The target is a bacterial YhcH/YjgK/YiaL family protein.

Target sequence: MAIIGNLYSIEELLKDKELTIVFSYLREAAKIGSEIHQRIFSLPIGSFERVQLTEDIFALEQVYNTKNRDECFIESHLKYIDFQLQLSGEEQMETIDKNFLTVKNKYDKDKDLIIYEANDDMSKIVMKQNSLSIYFPEDAHMGLPRYNGIESLIYKTVVKLPIEQY

Starting minibinder: GEKSPLLRLLDLMIDLSTLPEVQEFAEAFRKSGGRDAREMVERFIAVVRENKLAKVDFSADDLTDDELQRALQSFTHAFFISQ

The two are predicted to dock like this:
């Protein structure tokens, strides 16, 4: 089941897990004036950049404008857990257990990606600065949809943690 | 409902995203440092037509500049987010 909340509240919730590298990176990304924060906010719109944190853990630093929901797709992952940290902008992500969905594109091993048929009955999550959402393999999710129909410029980073390391 | 050229393009990107010809195009476009939205759409449609992967009855000229930019963002998301 997805874990959604404030970055610092979730770090405290998960303090007994071996996630120091993940939360050290996320806290630095959220820290105004840090090298990581400056790097992400210097990216042009439409960018995503892979950053290796360890041999097995990486992040995808991203900048995009939100778009109409009907332009978005629903996805899930098998190998990695998503730690999606909102750094700026407002986005209404959506999530539901993949067992409520119909697969559209079967698992692509190279992308670690399953895509699902459109579905309107999903849980809606308002993501804003310092919002963290954690999606496990069962948590299908939609990114990029507008909040209240309003286009917003999003600065985000997504840490990809191998499921066996959680 | 009737789908706009943008929505039909986005459907094609998703529907064809696992095909080798499309994956090869996506990787080549990324490696070239490509960020031109119109070029991306034109070359994607050309790949689809040349390889007879689907019927395409629209072109990049049927999209506005804003729609082309949204197509480029969706392309990046569909092909590269989980690599």
């Amino acid at each position: 089941m997805a874990i959604i909340g404030n970055l610092y509240s979730i770090e405290e919730l998960l303090k007994d897990k071996e996630l120091t590298i993940v939360f050290s990176y996320l806290r630095e990304a959220a820290k105004i004036g840090s090298e990581i924060h400056q790097r992400i906010f210097s990216l042009p719109i439409g960018s995503f950049e892979r950053v290796q944190l360890t041999e097995d853990i990486f992040a995808l630093e991203q900048v995009y404008n939100t778009k109409n929901r009907d332009e978005c797709f629903i996805e899930s992952h098998l190998k990695y857990i998503d730690f999606q940290l909102q750094l700026s902008g407002e986005e209404q992500m959506e999530t539901i257990d993949k067992n409520f969905l119909t697969v559209k594109n079967k698992y692509d091993k190279d992308k670690d990606l399953i895509i699902y048929e459109a579905n309107d009955d999903m849980s809606k999550i308002v993501m804003k600065q310092n919002s963290l959402s954690i999606y496990f393999p069962e948590d299908a999710h939609m990114g990029l949809p507008r909040y209240n129909g309003i286009e917003s410029l999003i600065y985000k980073t997504v840490v990809k943690l191998p499921i066996e390391q959680y | 409902g009737e789908k706009s050229p943008l929505l039909r393009l986005l459907d094609l990107m998703i529907d064809l995203s696992t095909l080798p010809e499309v994956q090869e195009f996506a990787e080549a476009f990324r490696k070239s440092g490509g960020r031109d939205a119109r070029e991306m759409v034109e070359r994607f449609i050309a790949v689809v037509r040349e390889n007879k992967l689907a019927k395409v009855d629209f072109s990049a000229d049927d999209l506005t500049d804003d729609e082309l930019q949204r197509a480029l963002q969706s392309f990046t998301h569909a092909f590269f987010i989980s690599q």

All structures and binding effects here are computed, and would need confirming by experiment.

## Mutant 1: I14L/H77R

Think of I14L/H77R as a large downgrade to predicted binding. In the starting design, binder I14 on helix 1 rests against target F73, K104 and I115. Binder H77 on helix 4 meets target F73 and L144 and hydrogen-bonds to target E75. The mutant has no reliable pose, so a poor fit around F73 is only an inference.

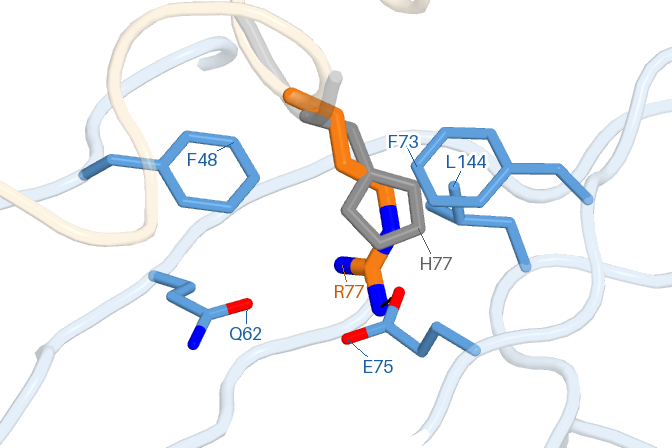
H77R with target F48, Q62, F73, E75 and L144, showing the old side chain in gray, the new in orange and target residues in blue. Dashes in these pictures mark polar contacts in a single prediction; the text goes by what most predictions agree on, which may be fewer bonds.

## Mutant 2: L6E/Q73F

In the L6E/Q73F mutant, the binder's modelled hold on the target is far weaker. Binder L6 on helix 1 lies against target E71, which a glutamate might repel. Binder Q73 on helix 4 hydrogen-bonds to the backbone of target N65, which a phenylalanine side chain cannot do. No dependable complex emerges.

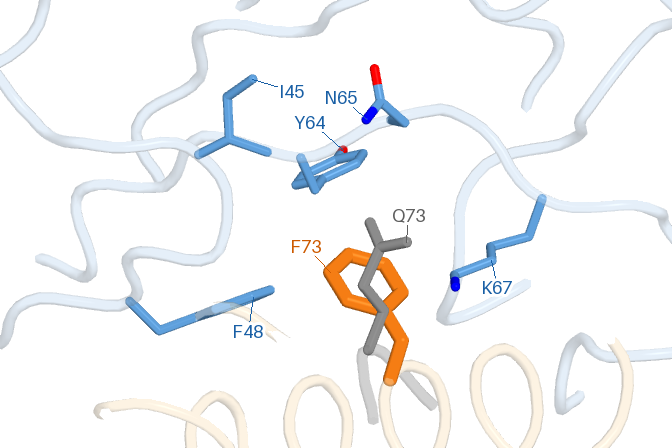
Q73F with target I45, F48, Y64, N65 and K67.

## Mutant 3: F79W/F80E

Following F79W/F80E, the target is expected to be bound far worse than by the current lead, still the starting design. On helix 4, binder F79 grazes target K111 and binder F80 leans on target F48. Replacing that aromatic contact with a charge may be costly, but the mutant's placement is too uncertain to tell.

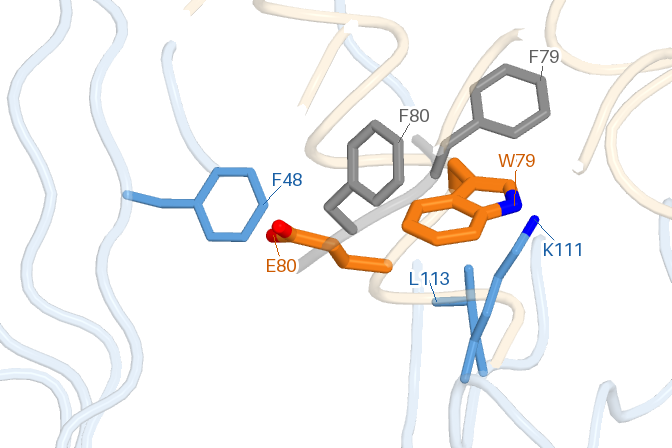
F79W/F80E laid onto the lead's pose, with target F48, K111 and L113.

## Mutant 4: L7E/R35A/I81H

L7E/R35A/I81H is classed as sharply reducing predicted affinity, and has no settled pose. Binder L7 on helix 1 sits against target D70 and E71, plausibly hostile neighbours for another acid. The binder's loop residues R35 and I81 only skim the target beforehand, though their replacements may also matter.

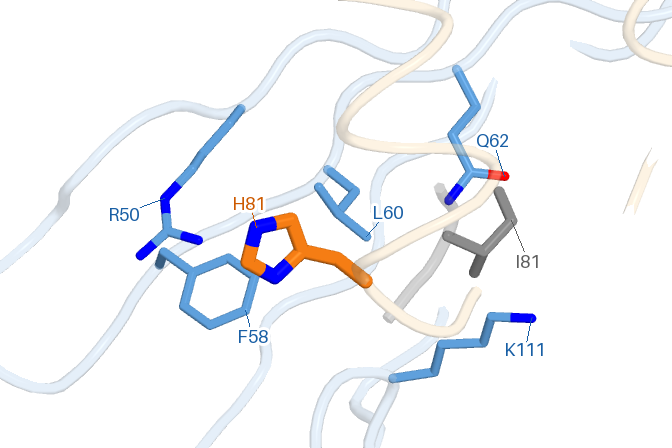
I81H with target R50, F58, L60, Q62 and K111.

## Mutant 5: Q73E/Q83F

The Q73E/Q83F mutant is predicted to bind less strongly. At the binder's tail, F83 replaces glancing contacts with packing against target Q62, Y64, G143 and L144, plus backbone hydrogen bonds. However, binder E73 trades the bond to target N65 for contact with G46, and binder R70 stops packing against target E71. The tail's gains apparently do not compensate.

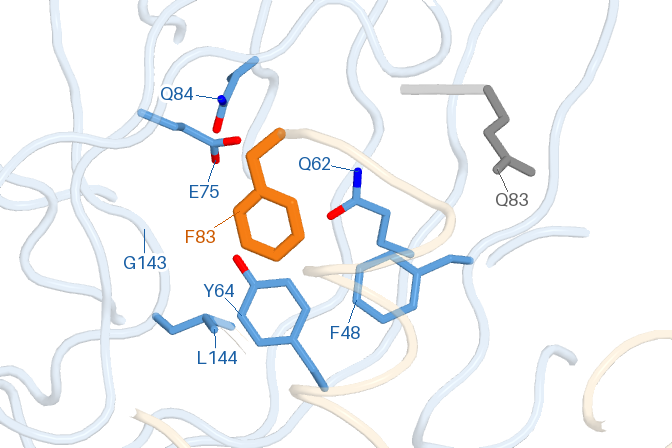
Q83F, the old binder laid onto the new pose, with target Q62, Y64, E75, G143 and L144.

## Mutant 6: Q73Y/H77Y

The way I read the prediction, Q73Y/H77Y is a heavy loss for binding. Both hydrogen-bonding residues, the partners of target N65 and E75, become bulky rings. Helix 4 may be crowded, though there is no trustworthy pose to confirm it.

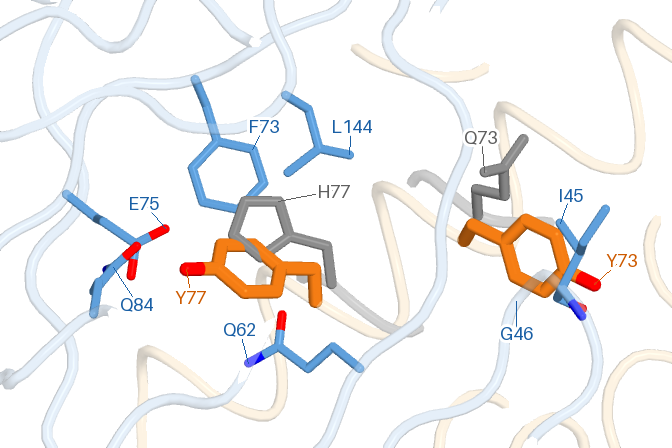
Q73Y/H77Y laid onto the lead's pose, with target G46, F73, E75 and L144.

## Mutant 7: T76V/A78L

Think of T76V/A78L as an upgrade to predicted binding; it becomes the current lead. Both helix 4 positions keep their partners, target F48 and F73 respectively. Valine swaps a hydroxyl for a methyl and leucine adds nonpolar bulk, either of which could suit these rings. Binder F79 now settles against target K111, and binder R35 gains a salt bridge to target E49.

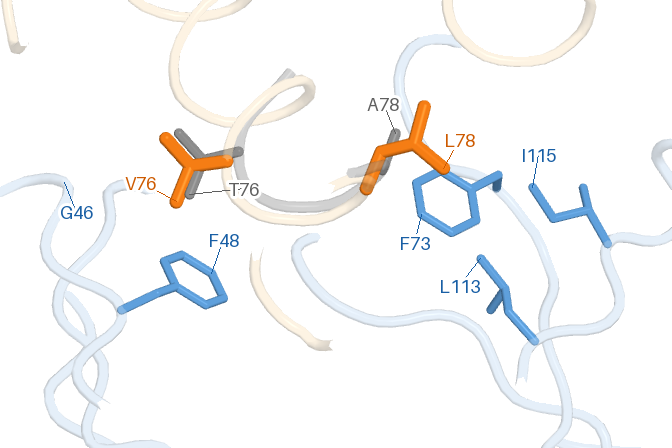
T76V/A78L with target G46, F48, F73, L113 and I115.

## Mutant 8: Q23Y/Q73M/L78F

With Q23Y/Q73M/L78F, the computed hold is much weaker and the pose unresolved. In the lead, binder Q23 on helix 2 brushes target D108 and K111, while binder Q73 touches target Y64 and bonds to N65. Methionine would forfeit that bond, and phenylalanine at binder position 78 may be too large beside target F73.

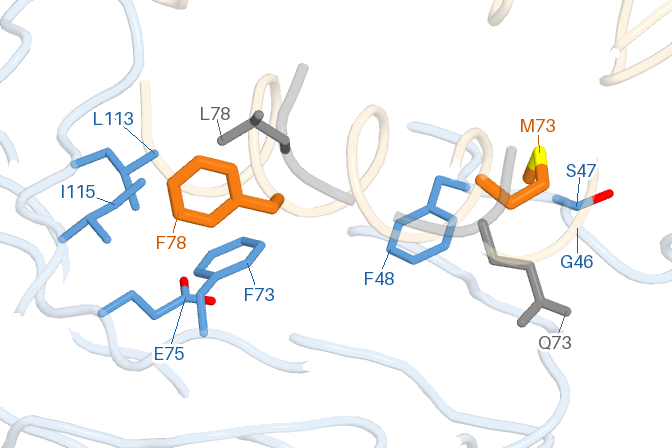
Q73M/L78F laid onto the lead's pose, with target F48, F73, L113 and I115.

## Mutant 9: Q73R/Q83L

After Q73R/Q83L, the target is predicted to be bound far worse than by the current lead. Binder R73 loses glutamine's packing against target Y64 and its bond to N65. Binder Q83 lies against target F58 and hydrogen-bonds to target Y80, whereas leucine scarcely reaches target L60. Both sites thus give up a hydrogen bond.

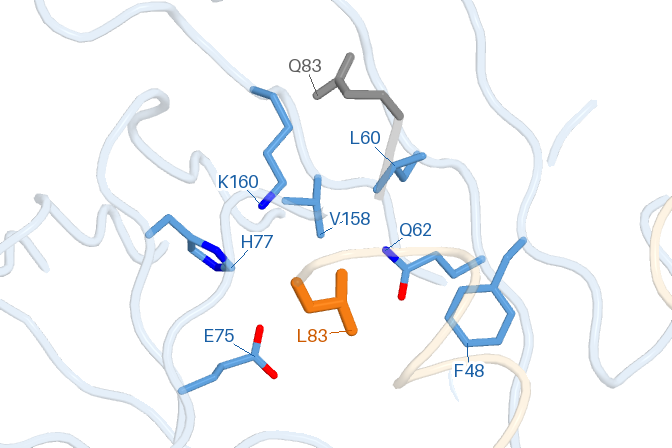
Q83L, the old binder laid onto the new pose, with target F48, L60, Q62 and K160.

## Mutant 10: T64S/L78A

T64S/L78A is classed as strongly affinity-reducing in the prediction, with no convincing pose. Binder T64, in a loop, has no lasting target contact, while L78A strips bulk from beside target F73. Lost packing is the likelier cause, although the starting design does dock with alanine there.

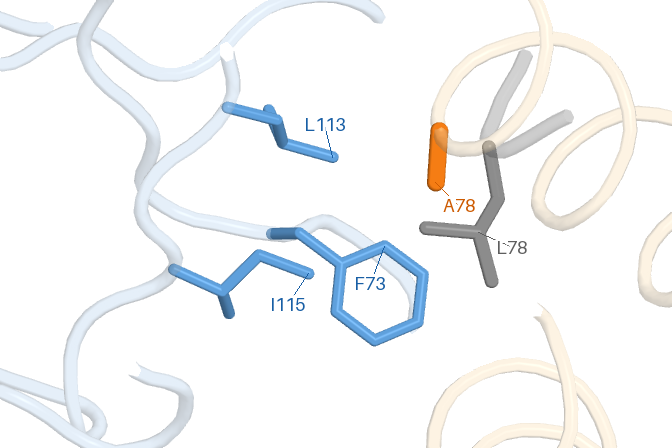
L78A with target F73, L113 and I115.

## Mutant 11: L6R/F80L

The L6R/F80L mutant is expected to bind far less strongly. Arginine might seem a match for target E71, which binder L6 touches, and binder F80 has no consistent contact in this lead. Yet the mutant cannot be placed reliably, and the contacts do not explain why.

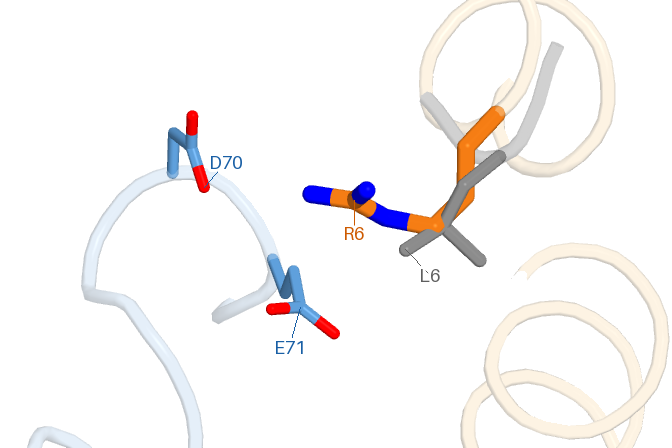
L6R with target D70 and E71.

## Mutant 12: T18S/M40F

As I see it, T18S/M40F is a gain for predicted binding, and both mutations carry forward. Binder loop residue 18 goes from grazing target D108 to hydrogen-bonding with it, perhaps because serine orients its hydroxyl more freely. Binder position 40 on helix 3 has no stable contact either way, but could act through the fold. Binder F80, I81 and S82 gain packing against target F48, Q62 and L113 respectively, while the links to target E49 and L60 lapse.

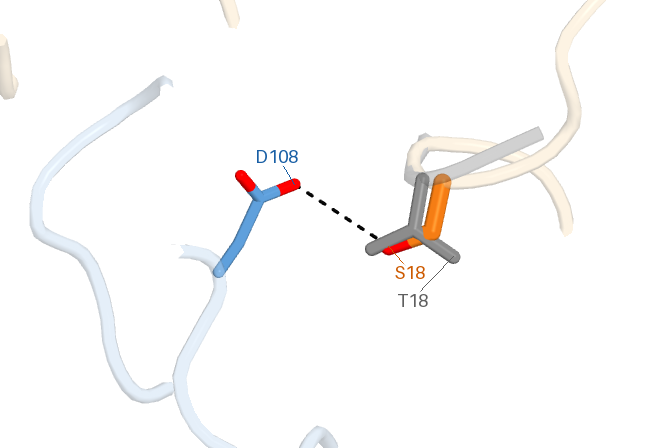
T18S with target D108.

## Mutant 13: I14R/H77Y

Think of I14R/H77Y as a downgrade to modelled binding. Binder Y77 preserves histidine's contacts. Binder R14 still meets target F73 and I115 and adds a bond to the E71 backbone, but loses K104 and N105. That points toward position 14 without isolating it, and binder S82 also leaves target L113.

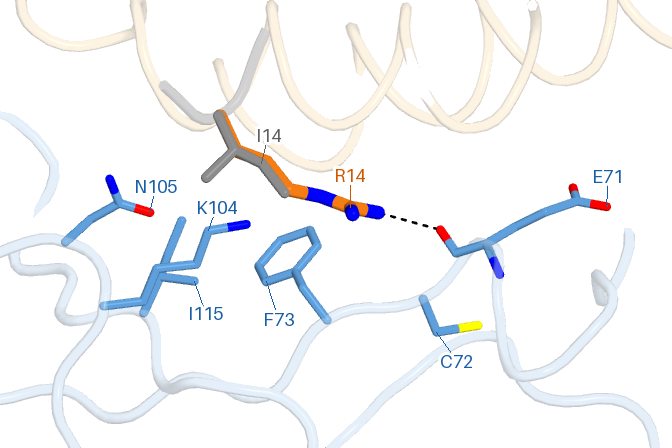
I14R with target E71, F73, K104, N105 and I115.

## Mutant 14: S74R/H77K/S82R

In the S74R/H77K/S82R mutant, the predicted hold is far weaker, with no clear pose. Binder S74 on helix 4 hydrogen-bonds to target K67, and the backbone of binder S82 to target H77 and K160, so both arginines may face repulsion from lysines. H77K also removes the binder's ring from target F73 and L144.

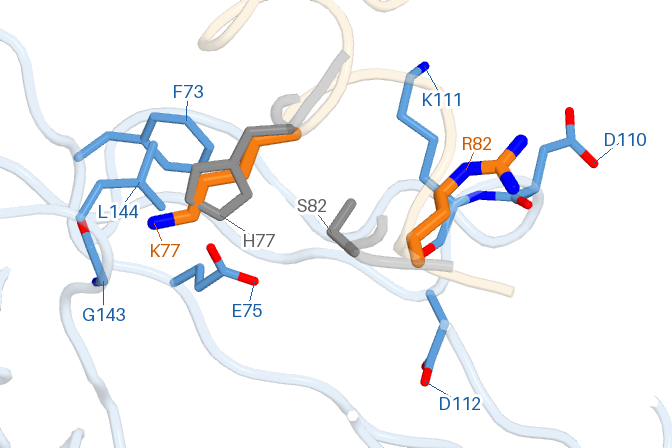
H77K/S82R laid onto the lead's pose, with target F73, E75, K111 and L144.

## Mutant 15: L7Y/V76L

Following L7Y/V76L, the target is expected to be bound much worse than by the current lead. Binder Y7 retains target D70 and E71. Binder L76 reaches target G46 as well as F48, but binder F80 loses its contact with that ring, suggesting that the longer leucine displaces it.

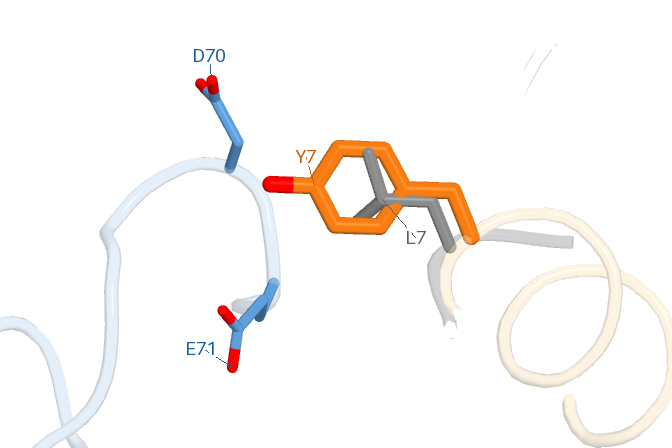
L7Y with target D70 and E71.

## Mutant 16: Q23K/R30G/T64S

Q23K/R30G/T64S is classed as enhancing predicted affinity and becomes the current lead. Where glutamine only brushes the surface, binder K23 forms salt bridges with target D108 and D110. These probably outweigh the nearby positive charge of target K111 and the lost contact between binder S82 and target L113. Binder positions 30 (helix 2) and 64 make no sustained contact before or after, though indirect effects remain possible.

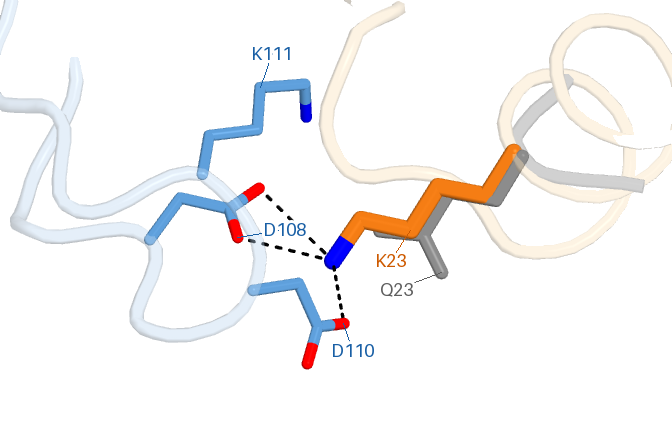
Q23K with target D108, D110 and K111.

## Mutant 17: L10Y/S82R

The L10Y/S82R mutant is predicted to bind far less strongly. On helix 1, binder Y10 keeps leucine's contact with target E71 and adds a hydrogen bond. Binder R82 keeps its backbone bond to target K160 and engages K111, but comes close to target R50. Repulsion there may outweigh the additions.

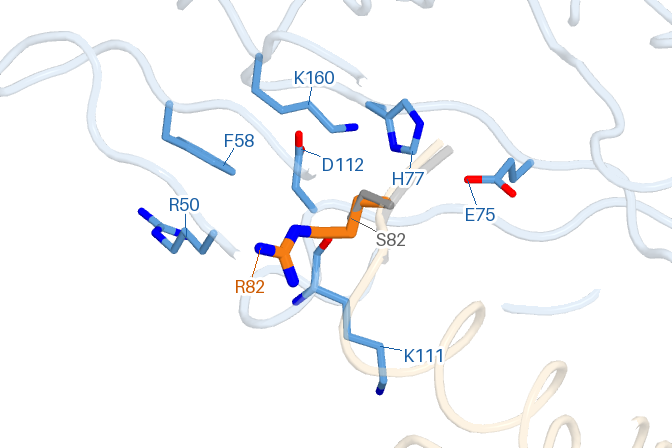
S82R with target R50, F58, K111 and K160.

## What the predictions favor

The best design is mutant 16, carrying T18S/Q23K/R30G/M40F/T64S/T76V/A78L, and it is predicted to bind far better than the start.

Final sequence: GEKSPLLRLLDLMIDLSSLPEVKEFAEAFGKSGGRDAREFVERFIAVVRENKLAKVDFSADDLSDDELQRALQSFVHLFFISQ

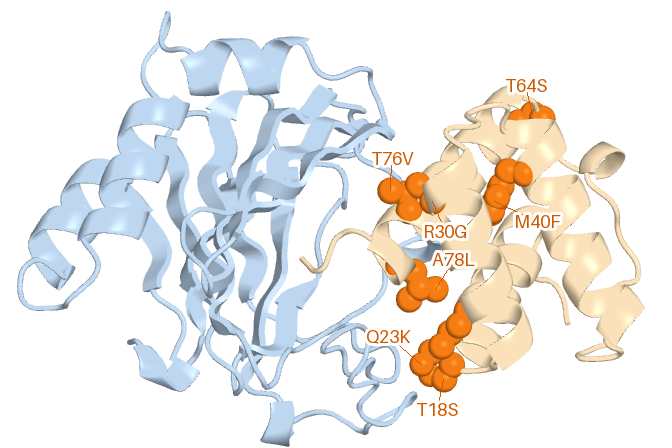
The final complex, target in pale blue and binder in pale orange, with side chains that differ from the start as orange spheres.

Helix 4 carries much of the modelled interface. The predictions favor nonpolar side chains against the target's phenylalanines: binder V76, F80 and I81 at target F48, and binder L78, with I14 from helix 1, at target F73. Alongside them, binder Q73, S74 and H77 supply hydrogen bonds to target N65, K67 and E75.

Around target D70 and E71, the predictions favor keeping binder L6, L7 and L10, with binder R70 providing a salt bridge. Binder D15 and S17 pair with target K104 and N105, while target D108 and D110 appear to suit a small hydroxyl at binder position 18 and a lysine at 23.

No mutation is tested alone, so the cautions are inferences. The predictions disfavor replacing binder Q73 or H77, placing charges at binder positions 6, 7, 14 or 80, and putting arginine at 74 or 82, near the target's basic residues. They also favor moderate bulk, stopping at valine at 76 and leucine at 78.